User: What is the starting design, and how does it sit on this RusA family crossover junction endodeoxyribonuclease from Stenotrophomonas?

Target: MRAQLGLALLDEPLRVRMTFTLPKPTSAPKRRVTLPSKLPDLSKLVRSTEDAITDAGLWRDDARVVECTASKRYPGEGAHALDAPGCVIEIERLLP

Starting antibody Fv: VH: QVQLKQSGAELMKPGASVKISCKATGYSIIVYPMEWVKQRPGHGLEWIGEIDPRDGKTNYNEKFKGKATLTADTSSNTAYMQLSSLTSEDSAVYYCARRSLFIVIHSLLRLLVFWGQGTSVTVSS VL: DIQLTQSPASLSASVGETVTITCRASGNIYNNLAWYQQKQGKSPQLLVYNARLRMDGVPSRFSGSGSGTQYSLKINSLQPEDFGNYYCQHSNGGPFTFGGGTKLELK

Folding the sequences together gives this model.
């Protein structure tokens, strides 16, 4: 997996953007873009994702993340939105 | 804001060599490989190769081995491509491009998000 | 290595029409397919990645679909700024592979 990923080990300062796709409630309009303003909390999603990346060994330590932005989407709605629940993570390597 | 600025158009004679520059601003080239792409009308886009400026390692498309030579100068934040033994088949627009890293589920994607403006090379007869 | 075959090579359409362009891979690429737009005289711009994910600023009238070896880019309700060239692209740790392109022209 790590060799396939081509990251070796990210040890630089990092800027990260996370886009979470959450299940759309059945009560929400199916034909219109709507924003996920319900549980789970965005900050909880970010923390668990950073832990998972660290446990997978993709970066040395989540302390390397010096800038993190995050957003929630419903499936297929907006930039970087998946068609099912999940996360897209963009990583920019910075210099110290 | 990442920008890649390439050197200007070149009119060349067959058999000559040309060197195209790609200067980066908004990031240091040492942290990403630089990709190079050829575009001819009717032939679409062809990946030429890449250079890792950290150690100078290159990876070439087999079609371009012996034709293209990739180098980088980290002090000027500039990558270069030299094309040798020019023929009419080398007449094209040449782009430099840089990856962005995306993780989707368990897959790392390397996507060409940042492109130079292109350098036209015309080889006259 | 994987080869990509785009179709059609060119397409004429009017503003407001819906068009679909296709990209066939020589083997399973597991949704690792991107779509680029190139307007006349400009460099390519990434529109869609991982078969269906849109980049920032890409209007929702652009939608990618497909799986396995068959992929499509659909453009609903064409706008004047949508005319130009479209390329599919695959990369899986190896070389970057592009399709032959589709020229979308105003009818």
């Amino acid at each position: 997996m790590r060799a396939q990923l081509g990251l070796a080990l990210l040890d630089e300062p990092l800027r990260v953007r996370m886009t979470f796709t959450l299940p759309k409630p059945t009560s929400a309009p199916k034909r219109r873009v709507t924003l996920p303003s319900k549980l789970p909390d965005l900050s909880k999603l970010v923390r668990s994702t950073e832990d998972a990346i660290t446990d997978a060994g993709l970066w040395r330590d989540d302390a390397r993340v010096v800038e993190c932005t995050a957003s929630k989407r419903y499936p297929g709605e907006g930039a970087h939105a998946l068609d099912a629940p999940g996360c897209v993570i963009e990583i920019e390597r910075l210099l110290p | 804001q990442v920008q890649l600025k390439q050197s200007g158009a070149e009119l060349m004679k067959p058999g000559a060599s040309v060197k195209i520059s790609c200067k980066a601003t908004g990031y240091s080239i040492i942290v990403y490989p630089m990709e190079w792409v050829k575009q001819r009308p009717g032939h679409g886009l062809e990946w030429i190769g890449e250079i890792d400026p950290r150690d100078g390692k290159t990876n070439y498309n087999e079609k371009f081995k012996g034709k293209a030579t990739l180098t980088a100068d980290t002090s000027s934040n500039t990558a270069y491509m030299q094309l040798s033994s020019l023929t009419s088949e080398d007449s094209a627009v040449y782009y430099c491009a840089r990856r962005s890293l995306f993780i989707v589920i368990h897959s790392l994607l390397r996507l060409l998000v940042f492109w130079g403006q292109g350098t036209s090379v015309t080889v006259s007869s | 290595d994987i080869q990509l075959t785009q179709s059609p090579a060119s397409l004429s359409a009017s503003v407001g029409e819906t068009v679909t362009i296709t990209c066939r891979a020589s083997g399973n690429i597991y949704n690792n397919l991107a779509w680029y737009q190139q307007k006349q005289g400009k460099s390519p711009q990434l529109l869609v990645y991982n078969a269906r994910l849109r980049m920032d600023g890409v209007p929702s009238r652009f939608s990618g679909s497909g799986s396995g070896t068959q992929y499509s880019l659909k453009i609903n309700s064409l706008q004047p700024e949508d005319f130009g060239n479209y390329y599919c692209q695959h990369s899986n740790g190896g070389p970057f592979t592009f399709g032959g392109g589709t020229k979308l022209e105003l009818k």

Expert: Heavy-chain CDR-H3 runs along the target's last strand, with Leu101 and Ile103 forming backbone hydrogen bonds to target Ile91 and Ile89. Heavy-chain Tyr32 and Arg98 hold target Glu92, while light-chain CDR-L2 meets the loop around target His80. Numbering is sequential along each chain. All structures and binding effects here are computed estimates that would need experimental confirmation.

User: Is heavy-chain L101Y expected to increase affinity?

Expert: No; no change is expected. This CDR-H3 position keeps its backbone bond to target Ile91 and trades contact with target Leu7 for Leu5 and Arg93. Another large, mostly nonpolar side chain apparently serves equally well.

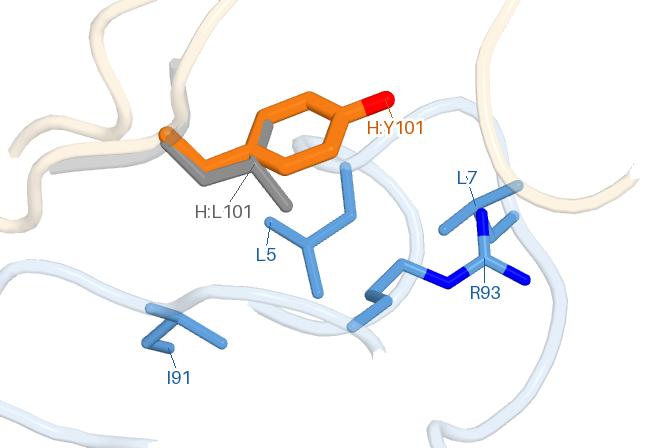
Heavy-chain L101Y near target Leu5, Leu7, Ile91 and Arg93, with the old side chain gray, the new one orange and target residues blue. The close-ups each come from a single predicted structure, whose polar contacts are dashed; a bond that most other predictions lack is treated as absent in the text.

User: Does the heavy-chain F102Y variant enhance binding?

Expert: No, it reduces predicted binding. Either ring lies against target His80 and Glu90, and tyrosine adds a hydrogen bond to Glu90. That bond may not repay the cost of stripping water from the polar groups.

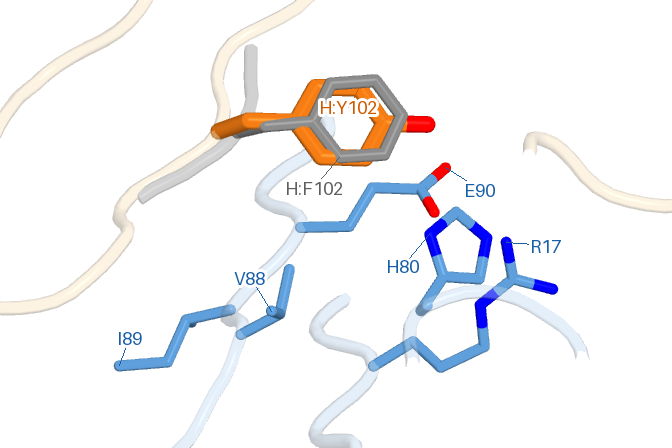
Heavy-chain F102Y near target His80, Val88 and Glu90.

User: Is the variant with heavy-chain Y32D and I105V plus light-chain L53F an improvement over the working design?

Expert: No, it is a large predicted step backward, with no reliable placement on the target. Previously, heavy-chain Tyr32 bonded to target Glu92 and Arg93, heavy-chain Ile105 grazed target Cys87, and light-chain Leu53 met target Leu82. Aspartate could repel Glu92, but the three substitutions' effects cannot be separated.

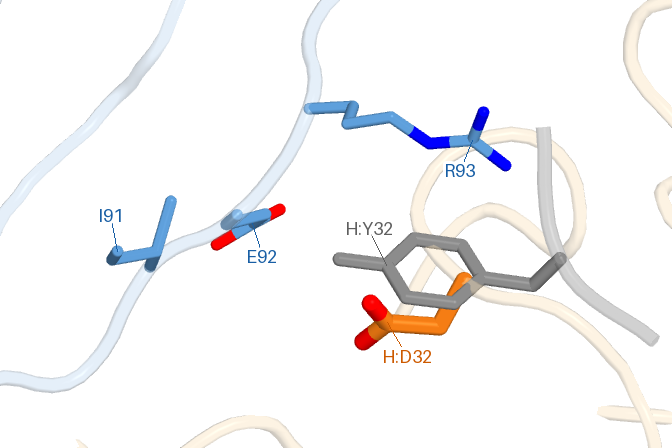
Heavy-chain Y32D near target Ile91, Glu92 and Arg93.

User: I need a binder at least as good as the working design. Does heavy-chain V31L clear that bar?

Expert: Yes, it is predicted to surpass it, and becomes the working design. This CDR-H1 position keeps its backbone bond to target Arg93 and its contacts with Arg93 and Leu95. Leucine also reaches target Glu12 and Leu94, probably burying more surface at the strand's end.

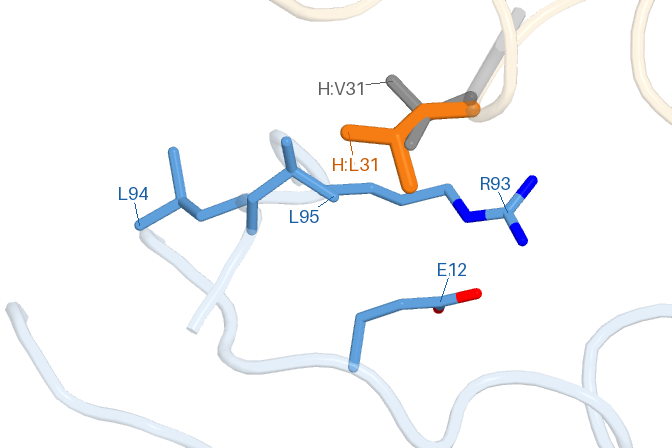
Heavy-chain V31L among target Glu12, Arg93, Leu94 and Leu95.

User: Is heavy-chain L101N expected to increase affinity?

Expert: No; a large decrease is expected. CDR-H3 slips two residues along the target strand: Asn101 bonds to target Glu92 and Arg93, leaving heavy-chain Ile103 to pair with Ile91. Heavy-chain Leu31 loses its hold on target Glu12 and Arg93. Since tyrosine is tolerated, nonpolar bulk at 101 may keep the loop in register.

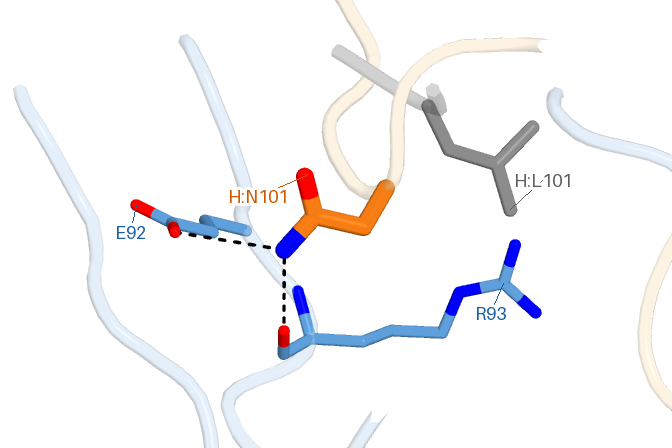
Heavy-chain L101N near target Glu92 and Arg93, with the old binder laid onto the new pose.

User: Does the heavy-chain R110Q variant enhance binding?

Expert: Yes, it enhances predicted binding and is carried forward. In the working design, this CDR-H3 arginine has no lasting target contact. Glutamine rests against target Leu7, and heavy-chain Ile103 gains contact with Ile53 in a target helix. A neutral side chain may let the loop settle closer to this hydrophobic surface.

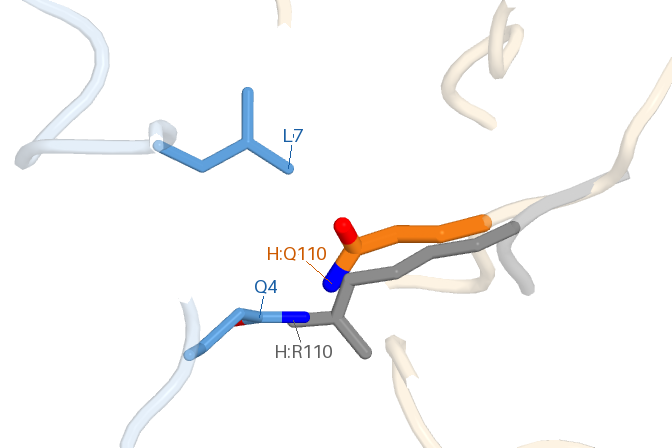
Heavy-chain R110Q near target Gln4 and Leu7.

User: Is the variant with heavy-chain P33N plus light-chain R54L and P95M an improvement?

Expert: No, it is predicted to be far worse, and no dependable bound arrangement emerges. Beforehand, heavy-chain Pro33 touches target Leu5 and Gly6, light-chain Arg54 bonds to the backbone of target Gly76 and His80, and light-chain Pro95 has no steady contact. Replacing two prolines could loosen the binder, though this variant isolates no cause.

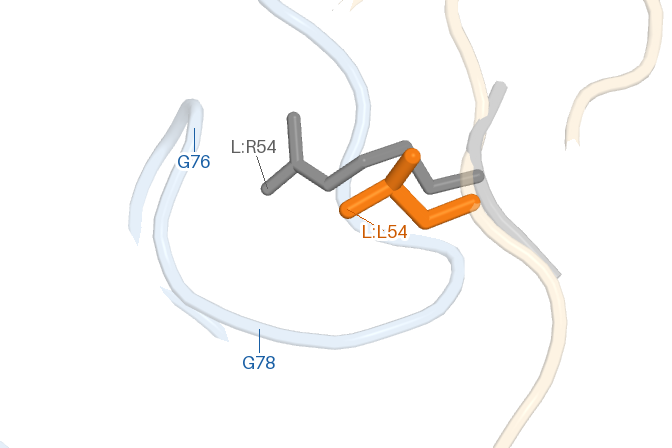
Light-chain R54L near target Gly76 and Gly78.

User: Does heavy-chain P33N alone at least match the working design?

Expert: No, it is predicted to fall short. Asparagine gives up the CDR-H1 proline's contacts with target Leu5 and Gly6, suggesting that the rigid, nonpolar ring suits that stretch. The drop is smaller than with all three substitutions, so it probably explains only part of that result.

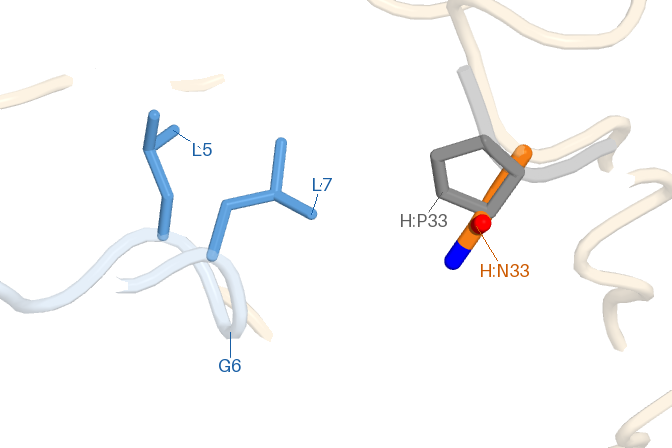
Heavy-chain P33N near target Leu5, Gly6 and Leu7.

User: Are heavy-chain S100K and I105H with light-chain S91D expected to increase affinity?

Expert: Yes, an increase is expected, and all three join the working design. In CDR-H3, Lys100 forms a salt bridge with target Glu90 where serine made no steady contact, though it also approaches the like-charged target Arg17. His105 lies against target Leu82, whereas isoleucine only brushed Cys87. Light-chain position 91 stays off the target, while light-chain Leu53 gains target His80 and Val88. The salt bridge plausibly helps, but no single substitution can take the credit.

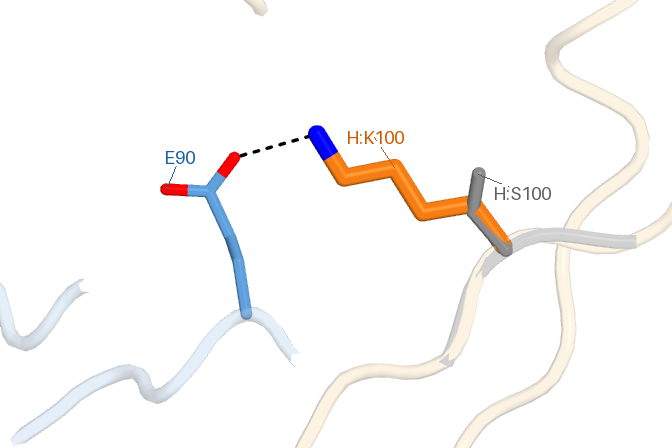
Heavy-chain S100K near target Glu90.

User: Does the heavy-chain R99T variant enhance binding?

Expert: No, predicted binding is essentially unaltered. This CDR-H3 arginine only skims target Leu5, so threonine has little to lose by making no contact. Heavy-chain Pro33 picks up target Leu7 without evident benefit.

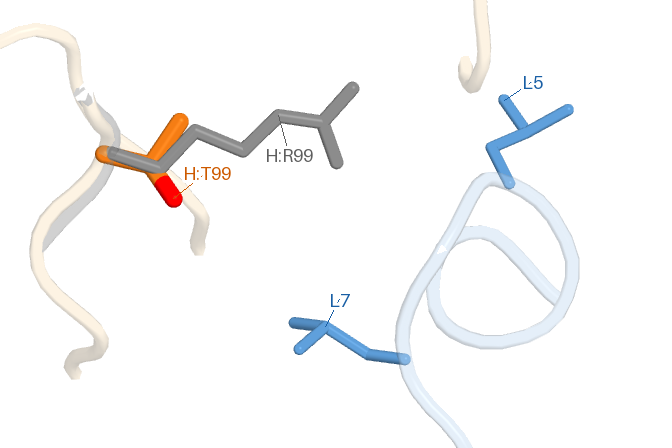
Heavy-chain R99T near target Leu5 and Leu7.

User: Is the variant with heavy-chain H106M plus light-chain R54L and G94T an improvement?

Expert: No, it is predicted to be on par. Heavy-chain Met106 meets target Ala52 and Ile53, where histidine grazed Leu58, and light-chain Thr94 newly brushes the target's N-terminus. Light-chain Leu54 loses the bond to target Gly76 but keeps its backbone pairing with His80, and heavy-chain His105 leaves target Leu82. Gains and losses may cancel.

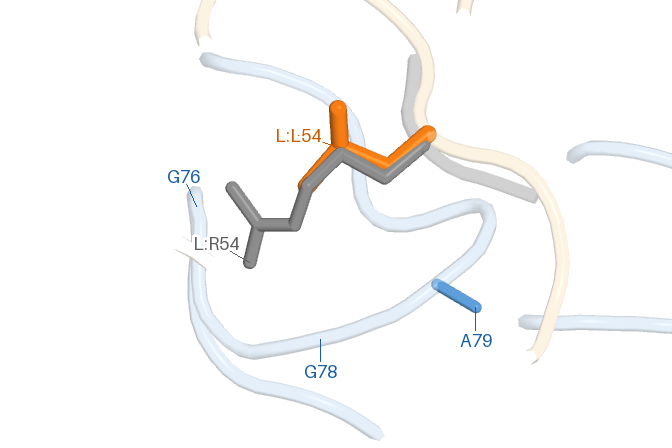
Light-chain R54L near target Gly76, Gly78 and Ala79.

User: I still need to match the working design. Does heavy-chain I30T clear that bar?

Expert: Yes, it is predicted to match it, but does not replace it. The smaller, more polar threonine makes only glancing contact with target Leu95, which isoleucine rests against. This CDR-H1 contact seems to contribute little.

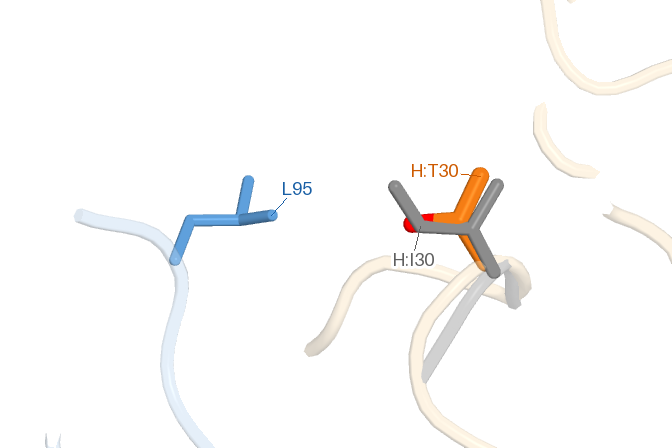
Heavy-chain I30T near target Leu95.

User: Is heavy-chain Y32R expected to increase affinity?

Expert: No; a decrease is expected. The CDR-H1 tyrosine lies against target Glu92 and Arg93 and hydrogen-bonds to both. Arginine instead bonds to the backbone of target Gly6 and brings positive charge near Arg93, while heavy-chain Leu101 loses its Arg93 contact. The neutral ring seems better suited to this mixed-charge site.

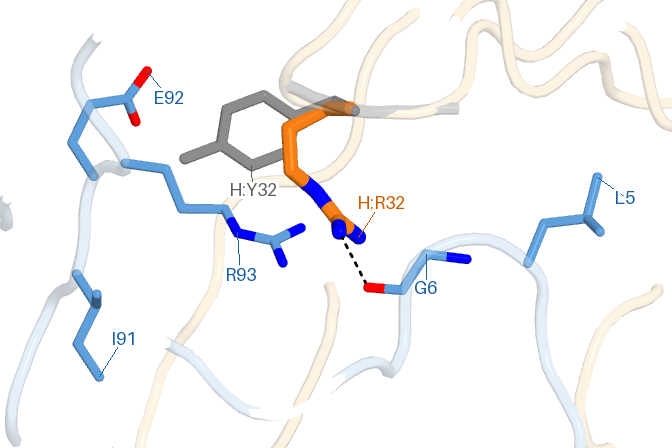
Heavy-chain Y32R near target Gly6, Glu92 and Arg93.

User: Does the heavy-chain S28I variant enhance binding?

Expert: No, modelled binding stays about the same. This CDR-H1 position exchanges target Leu95 for Pro96, as does heavy-chain Ile30. Contacts shuffle around the target's tail, apparently without net gain.

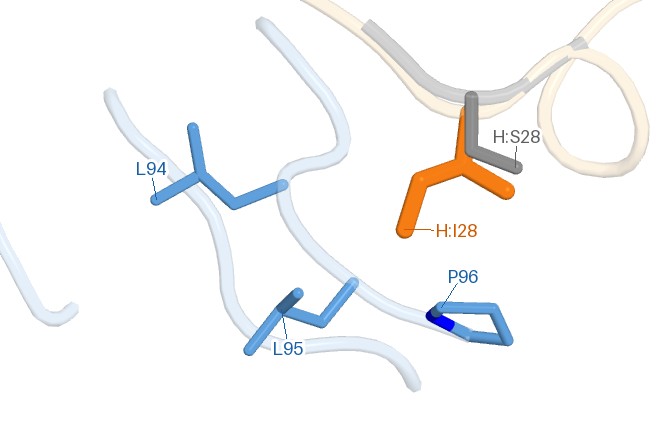
Heavy-chain S28I near target Leu94, Leu95 and Pro96.

User: Is heavy-chain I51Y an improvement over the working design?

Expert: No, it is predicted to be level. Neither side chain at this CDR-H2 position engages the target. Heavy-chain Ile30 loses target Leu95, again at no apparent cost.

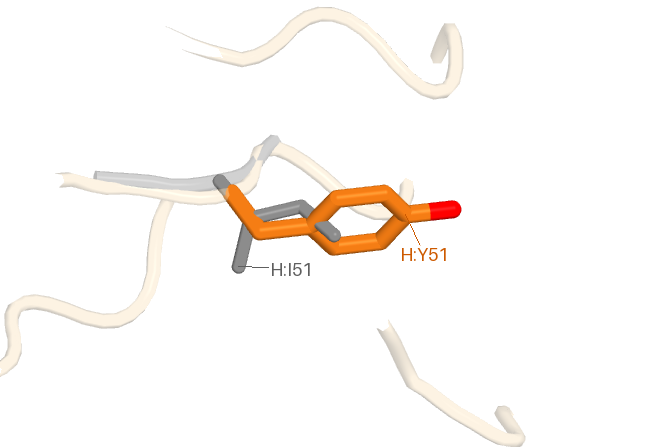
Heavy-chain I51Y, with no target residue close enough to be drawn.

User: Is light-chain N92D at least as good as the working design?

Expert: Yes, it is predicted to match it, so the working design stays. The CDR-L3 asparagine has no steady contact, and aspartate merely grazes target Arg2, forming no salt bridge.

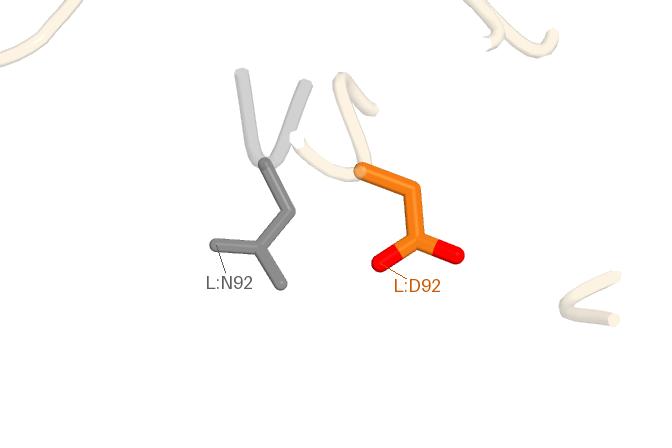
Light-chain N92D, with no target residue close enough to be drawn.

User: Is light-chain Y49R expected to increase affinity?

Expert: No; little change is expected. This framework tyrosine touches and hydrogen-bonds to target His80, whereas arginine only brushes Val88. The salt bridge to target Asp83 passes from light-chain Arg52 to light-chain Arg54, and heavy-chain Leu101 gains target Leu10. Such rearrangements may offset the loss, though the contacts leave that unclear.

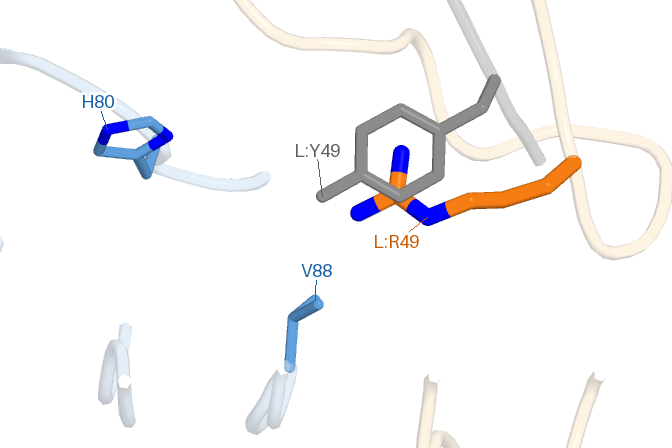
Light-chain Y49R near target His80 and Val88.

User: Does the light-chain M55N variant enhance binding?

Expert: No, predicted binding is about the same. Both side chains at this CDR-L2 position only skim target Ala79 and His80, so their chemistry probably matters little.

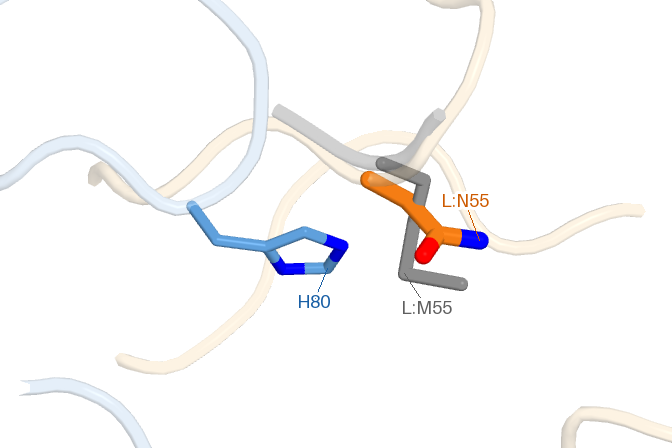
Light-chain M55N near target His80.

User: Which design is best overall?

Expert: The one carrying heavy-chain V31L, S100K, I105H and R110Q with light-chain S91D. It is predicted to bind far better than the start, with a confidently modelled interface.

Final design: VH: QVQLKQSGAELMKPGASVKISCKATGYSIILYPMEWVKQRPGHGLEWIGEIDPRDGKTNYNEKFKGKATLTADTSSNTAYMQLSSLTSEDSAVYYCARRKLFIVHHSLLQLLVFWGQGTSVTVSS VL: DIQLTQSPASLSASVGETVTITCRASGNIYNNLAWYQQKQGKSPQLLVYNARLRMDGVPSRFSGSGSGTQYSLKINSLQPEDFGNYYCQHDNGGPFTFGGGTKLELK

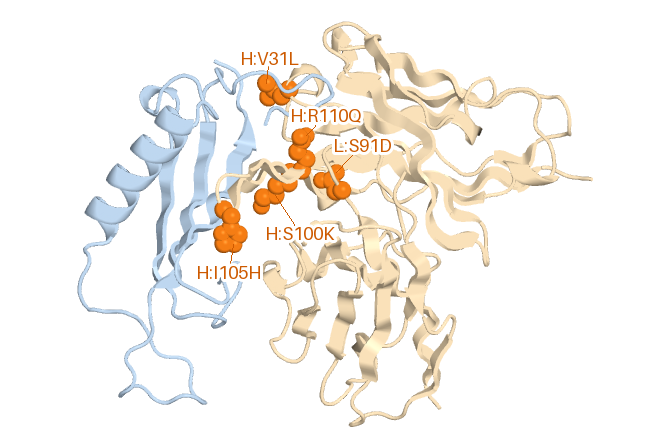
The whole final complex, with the target pale blue, the binder pale orange and side chains that differ from the start as orange spheres.

User: What does this target want from a binder?

Expert: The predictions favor CDR-H3 paired with target Ile89 and Ile91, supported by a large, mostly nonpolar residue at heavy-chain 101, phenylalanine at 102 and isoleucine at 103. In heavy-chain CDR-H1, they favor leucine at 31 against target Arg93 to Leu95, tyrosine at 32 on Glu92 and Arg93, and proline at 33 beside Leu5.

Heavy-chain Arg98 and Lys100 complement target Glu92 and Glu90, although Lys100 and His105 are favored only as a set with light-chain Asp91. Neutral glutamine is preferred over arginine at heavy-chain 110. Light-chain CDR-L2 covers target His80 to Asp83, a region that tolerates some variation.

The predictions argue against heavy-chain asparagine at 33 or 101, charge at 32, and an added hydroxyl at 102. An extra hydrogen bond alone does not ensure better predicted binding.